User: How can a nanobody grip a site that mixes greasy helical side chains, acidic groups and a strand's polar backbone? The target is an Arthrobacter DUF7793 domain-containing protein.

Target: MSDQFTAHRTDHVLYLHWARGAEITLPLAVEAARILEGLAGGEILPLIVVMGGIDGVAIRARMGMNAYRGFARVALVGDGPVDEVLAGFAHASATSTHYFTSESQALAWIRDSGDDSEESAA

Starting nanobody: QVQLVESGGGLVQPGGSLRLSCAASGFDPGTYTIGAMGWFRQAPGQGLEAVAAISSSGGSTYYADSVKGRFTISRDNSKNTLYLQMNSLRAEDTAVYYCAAAYTSRRNPNYYLSYWGQGTLVTVSS

In silico complex, binder last:
Amino acid sequence: MSDQFTAHRTDHVLYLHWARGAEITLPLAVEAARILEGLAGGEILPLIVVMGGIDGVAIRARMGMNAYRGFARVALVGDGPVDEVLAGFAHASATSTHYFTSESQALAWIRDSGDDSEESAA
Amino acid sequence: QVQLVESGGGLVQPGGSLRLSCAASGFDPGTYTIGAMGWFRQAPGQGLEAVAAISSSGGSTYYADSVKGRFTISRDNSKNTLYLQMNSLRAEDTAVYYCAAAYTSRRNPNYYLSYWGQGTLVTVSS
Repeated sequence: MSDQFTAHRTDHVLYLHWARGAEITLPLAVEAARILEGLAGGEILPLIVVMGGIDGVAIRARMGMNAYRGFARVALVGDGPVDEVLAGFAHASATSTHYFTSESQALAWIRDSGDDSEESAA
Repeated sequence: QVQLVESGGGLVQPGGSLRLSCAASGFDPGTYTIGAMGWFRQAPGQGLEAVAAISSSGGSTYYADSVKGRFTISRDNSKNTLYLQMNSLRAEDTAVYYCAAAYTSRRNPNYYLSYWGQGTLVTVSS
């Protein structure tokens, strides 16, 4: 078990918390996905990922995460401009992925079920 | 296509200074806006490290502990250009420095699309 992340399930939502300073490699991403699949128990559930000051995501890990289809939708939660830049590399993801600056906003989006189209506010 | 072009790298002695620039182009401003921008670096045999980053307004910044007080990030939104002023350079600052920027669609403001620049080499050596 890596000390680079924790994972849990609450109220039919999966949570993944990266440790501060983690560099997300492909083996680490695969390990996290396997644990989350176990928590899901055969269901396709939404995922909240708390990025929390990670150092980066390896190219092969990003490609694997972008191809993964085991989640209903993914909310990335970050704080500050590093997380925002890193979250933007998820644009190629097969799963609807949205970035937030708080867990409460992420959860609200998760619970607003069925609406994956995001209208421009710009 | 979106392009990020770094410049300003080179060879410098310890204690010296360099200013990196990163110009963003190739995006349709009627469709996209530039969000956060940042500098990342990679030394030979090392992973990628976030060095500094700055929010779209410039109101929020990040600096790695190793560069605090020595490096200053800034941006000029009228030119879509990111800067890194690097002072008091040390041998351990030797790396390829990459610019990255997040873009968001006006139609989908919570979807971000990020891109890397080509990198510029900074060598700090006697």

Expert: In principle, by covering the nonpolar surface while giving buried polar groups hydrogen-bond partners. All structures and binding effects here are predicted rather than measured. Numbering is sequential along each chain, and each step builds on, and is compared with, the best design so far.

User: What does A53F/R106Y/N110W/Y115K do?

Expert: It is expected to give a weaker binder. In CDR3, N110 pairs backbone to backbone with target Y99 and rests against H98. Tryptophan only grazes both, which may outweigh gains elsewhere, such as F53 reaching target V85.

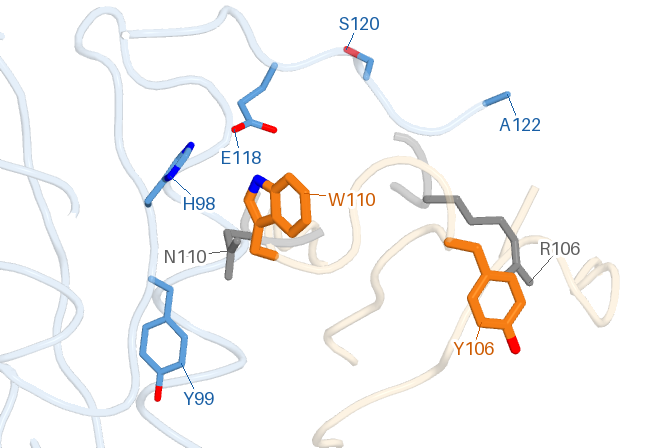
N110W and R106Y with target H98, Y99 and E118, showing old side chains gray, new ones orange and target residues blue. These views use one predicted model apiece and draw its polar contacts as dashes; a bond that most other predictions lack is treated as absent in the text.

User: And A36M/A53V?

Expert: Expect a much weaker binder, with no reliable placement. These CDR1 and CDR2 alanines both sit against target P81, where larger side chains may not fit.

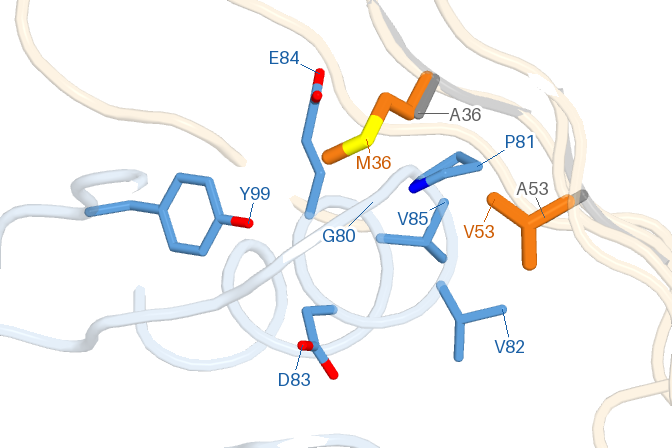
A36M/A53V laid onto the earlier pose, near target P81, V82 and E84.

User: What about G30S/A102R/R107S?

Expert: A much weaker binder is expected, without a dependable binding mode. CDR3's A102 lies against target E84. Arginine offers a complementary charge but may be too long.

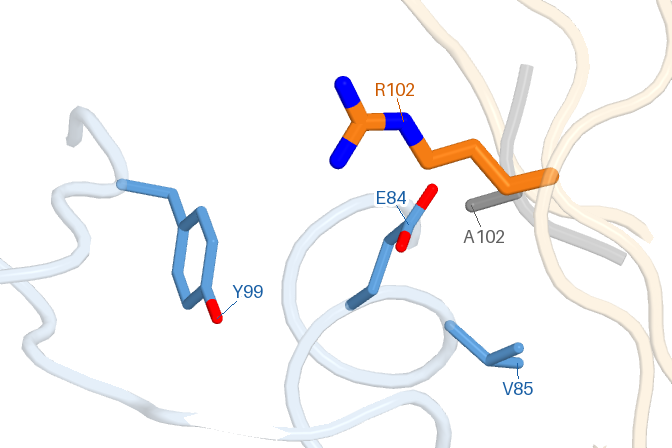
A102R with target E84, V85 and Y99.

User: How does G35S/A36T fare?

Expert: It is expected to be a far weaker binder, with uncertain placement. A36 nestles against target P81 and E84, and threonine's branch could crowd them.

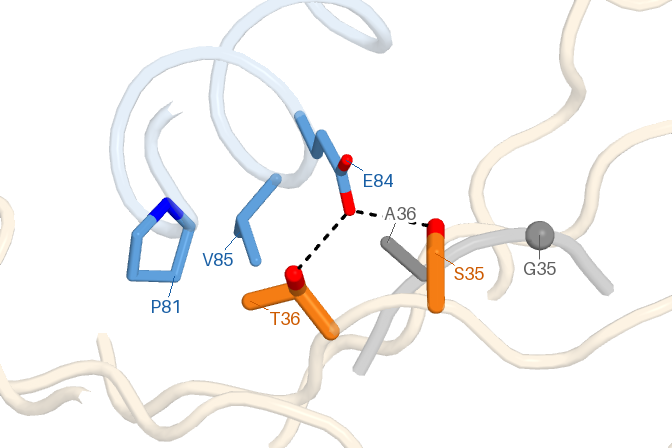
G35S/A36T beside target P81, E84 and V85.

User: And A36T/A102R/R107S/Y111E?

Expert: Again, expect a much weaker binder and no convincing complex. Both alanines facing target E84 grow, while an acid replaces the ring touching target E118, so crowding and repulsion are both plausible.

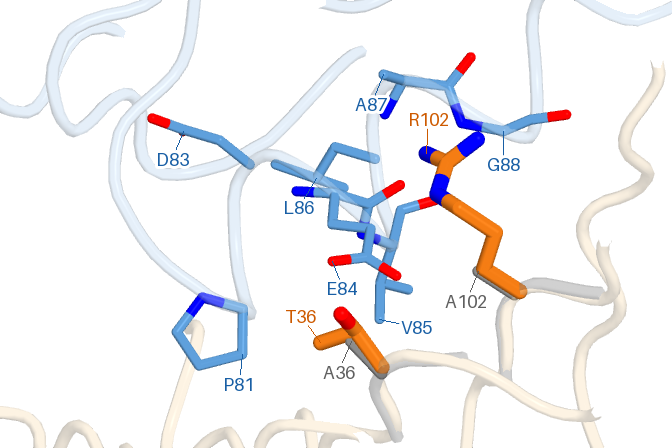
A36T and A102R laid onto the earlier pose, near target P81, E84 and V85.

User: What comes of R107H/L113I?

Expert: This is expected to be a stronger binder, and both CDR3 mutations carry forward. Position 107 gives up a faint touch on target E119, while isoleucine meets target H91 as leucine does. These contacts don't explain the gain.

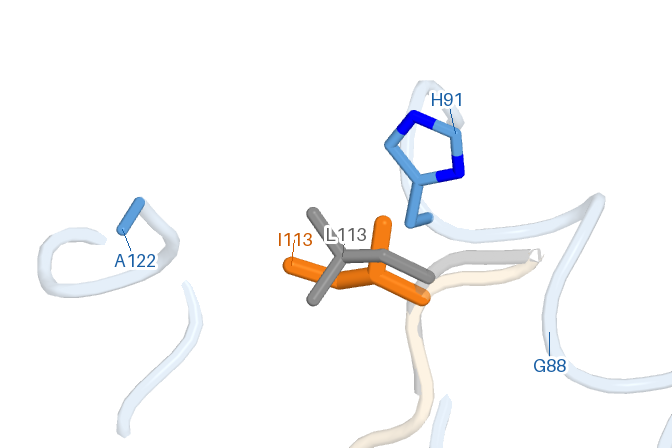
L113I with target G88 and H91.

User: What about I54M/S60Q/Y111L/S114L?

Expert: The expectation is a far weaker binder that cannot be placed reliably. In the best design so far, Y111 and S114 hydrogen-bond to the backbone of target H91 and V85, respectively. Leucine side chains cannot do that, though the CDR2 mutations near target P81 may also contribute.

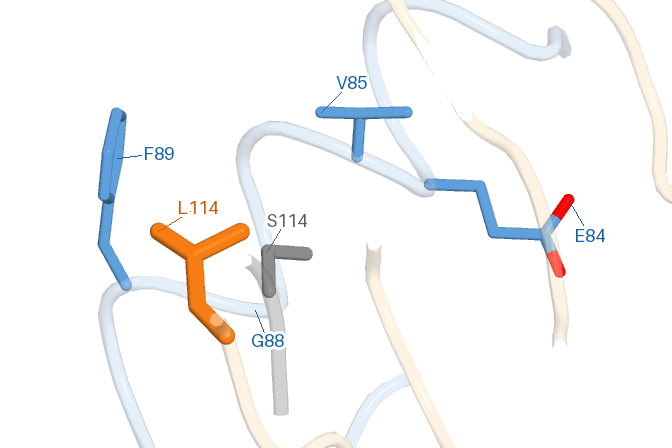
S114L among target V85, G88 and F89.

User: And G35S/G59S/H107R/N110T?

Expert: A stronger binder is expected, so all four stay, including the return to R107. In CDR1, S35 gains a hydrogen bond to target E84. T110 keeps the backbone pairing with target Y99 and hydrogen-bonds to H98, while binder N108 loses its bond to that histidine. S59 makes no lasting contact, so the hydroxyls at 35 and 110 seem likelier contributors.

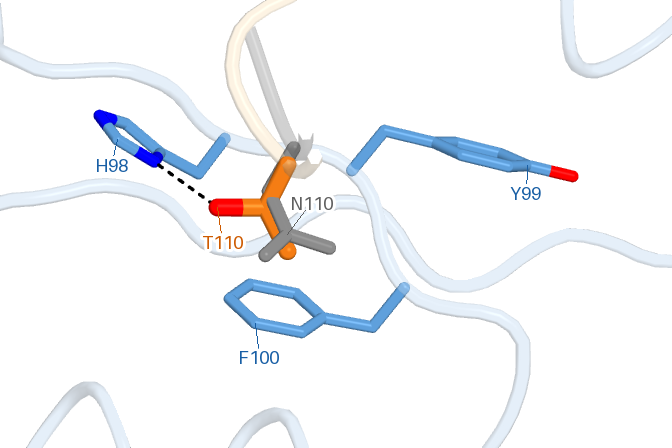
N110T against target H98, Y99 and F100.

User: What does A102R/R107G do?

Expert: It is expected to make a much weaker binder, with no trustworthy pose. A102 now touches target V85, while R107 only brushes target E118 and A121. Crowding at 102 is plausible, but A102R has not appeared without a mutation at 107.

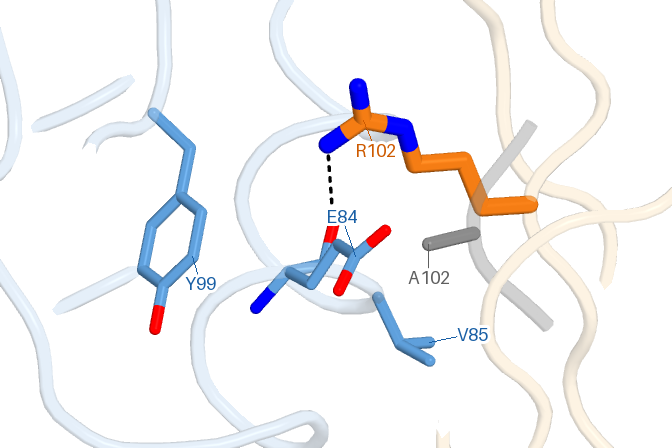
A102R near target E84, V85 and Y99.

User: How about S60T/T110H/Y111E/S114A?

Expert: Expect a weaker binder. H110 keeps the strand pairing but loses the hydrogen bond to target H98, and E111 loses contact with target E119. Lacking a hydroxyl, A114 gives up the bond to target V85's backbone, and it also leaves F89. Any of these could matter.

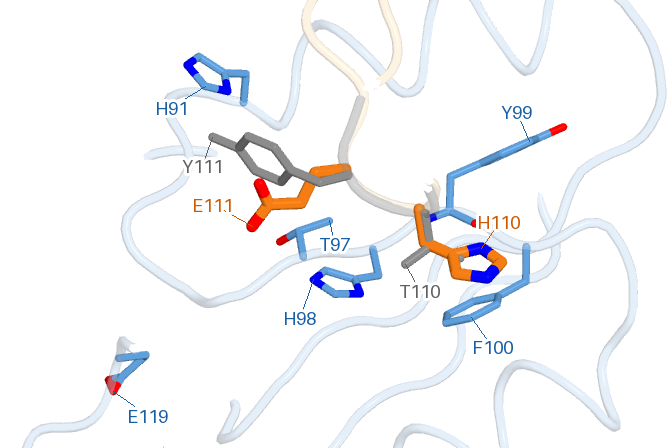
T110H and Y111E with target H98, F100 and E119.

User: And A36W/G38I/S55M?

Expert: This is expected to be a far weaker binder, its position unresolved. Small residues near target P81, E84 and V85 all become bulky, probably holding the nanobody off the helix.

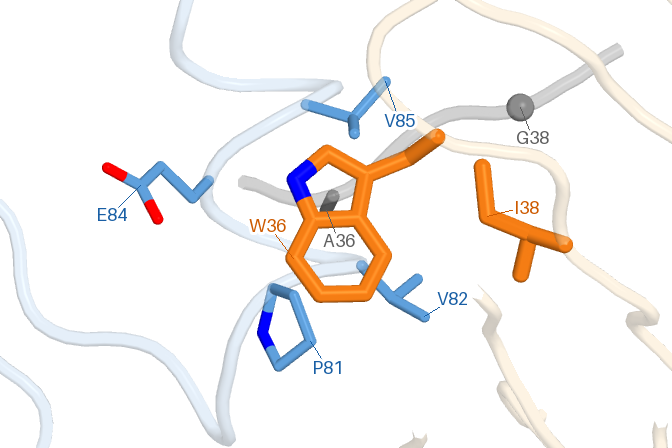
A36W and G38I beside target P81, E84 and V85.

User: What happens with T31V/S105Y/Y111W?

Expert: The result is expected to be a stronger binder, and all three are kept. In CDR3, Y105 hydrogen-bonds to target H91 and E118, where serine has no stable contact. W111 retains target H98 and spreads across H91, D116, S117, E118 and A121, while CDR1's V31 picks up target A122. The larger rings plausibly bridge to the target's C-terminal stretch.

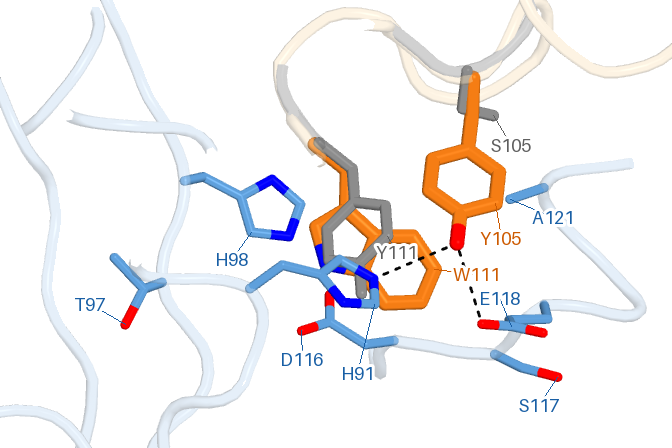
Y111W and S105Y with target H91, H98, E118 and A121.

User: And N108F/Y112F?

Expert: A much weaker binder is expected. F112 still lies against target E84 and Y99 but lacks the hydroxyl that bonds to E84, possibly leaving that acid poorly satisfied. Position 108 also shifts from target A121 to S120, so the cause isn't isolated.

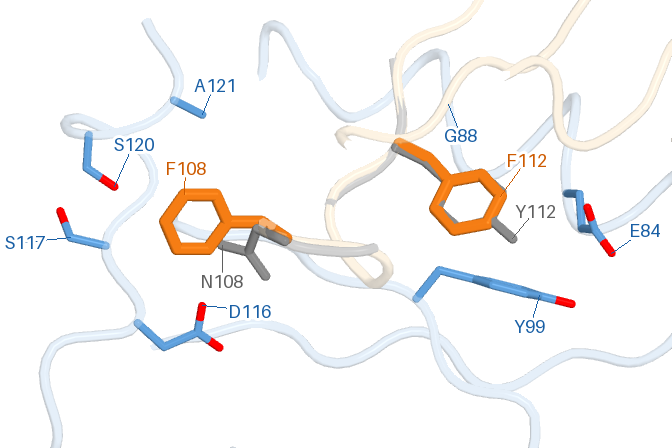
N108F/Y112F with target E84, Y99, S120 and A121.

User: What about S55G/S60Y/Y112N?

Expert: Expect a far weaker binder. N112 bonds to target E84's backbone but forfeits the ring's packing against E84 and Y99. Binder S114 and W116 also lose target F89. New contacts from CDR2's Y60 to target G80 and P81 apparently cannot compensate.

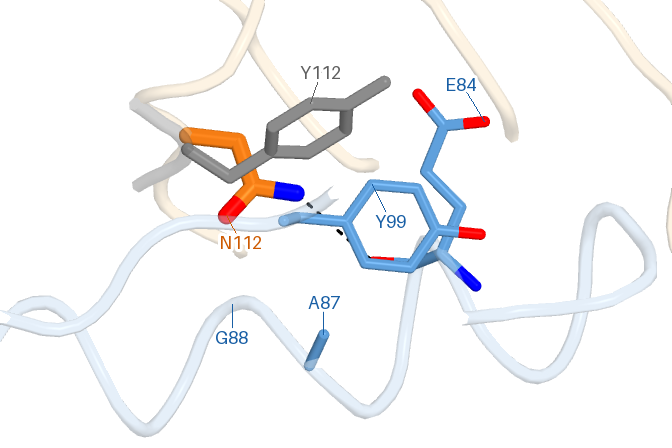
Y112N near target E84, G88 and Y99.

User: And A36T/Y105P?

Expert: It is expected to be a much weaker binder, with no credible placement. Proline cannot supply tyrosine's hydrogen bonds to target H91 and E118 and may reshape CDR3, while T36 may crowd the helix.

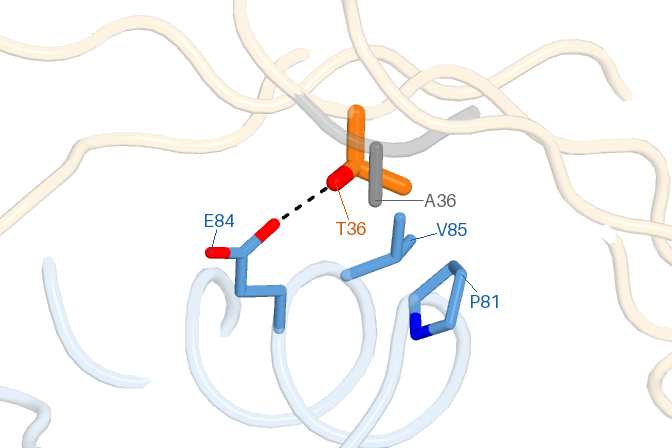
A36T beside target P81, E84 and V85.

User: Which design comes out best?

Expert: The one carrying T31V/G35S/G59S/S105Y/N110T/Y111W/L113I. It is expected to be a much stronger binder than the start, and its interface is modelled with confidence.

Its sequence: QVQLVESGGGLVQPGGSLRLSCAASGFDPGVYTISAMGWFRQAPGQGLEAVAAISSSGSSTYYADSVKGRFTISRDNSKNTLYLQMNSLRAEDTAVYYCAAAYTYRRNPTWYISYWGQGTLVTVSS

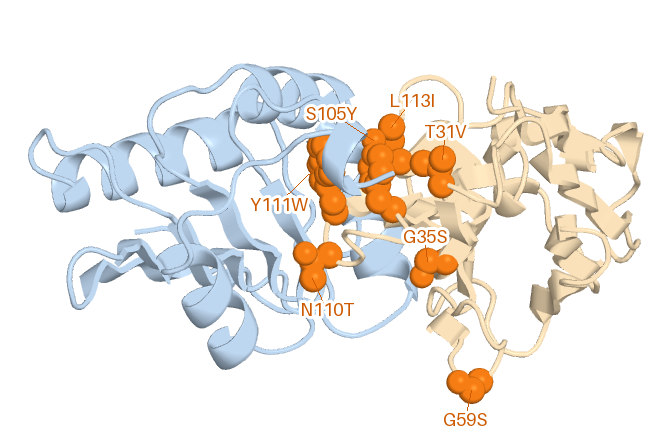
The final complex, target pale blue and binder pale orange, with side chains that differ from the start as orange spheres.

User: So what does this target want from a binder?

Expert: Because the mutations come in groups, individual preferences are inferences. The predictions favor small residues against the target helix from P81 to V85, namely alanines at binder 36, 53 and 102. Nearby, binder F40, Y62 and W116 cover the helix's nonpolar side chains.

They also favor well-placed hydroxyls: S35 and Y112 for target E84, S114 for target V85's backbone, and T110 for target H98, alongside its backbone pairing with Y99. Large aromatics suit binder 105 and 111, which reach target H91 and E118, with aliphatic I113 also against H91.

They disfavor bulk at binder 36 or 102, tryptophan at 110, an acid at 111, and giving up the hydroxyl-bearing residues at 105, 112 or 114.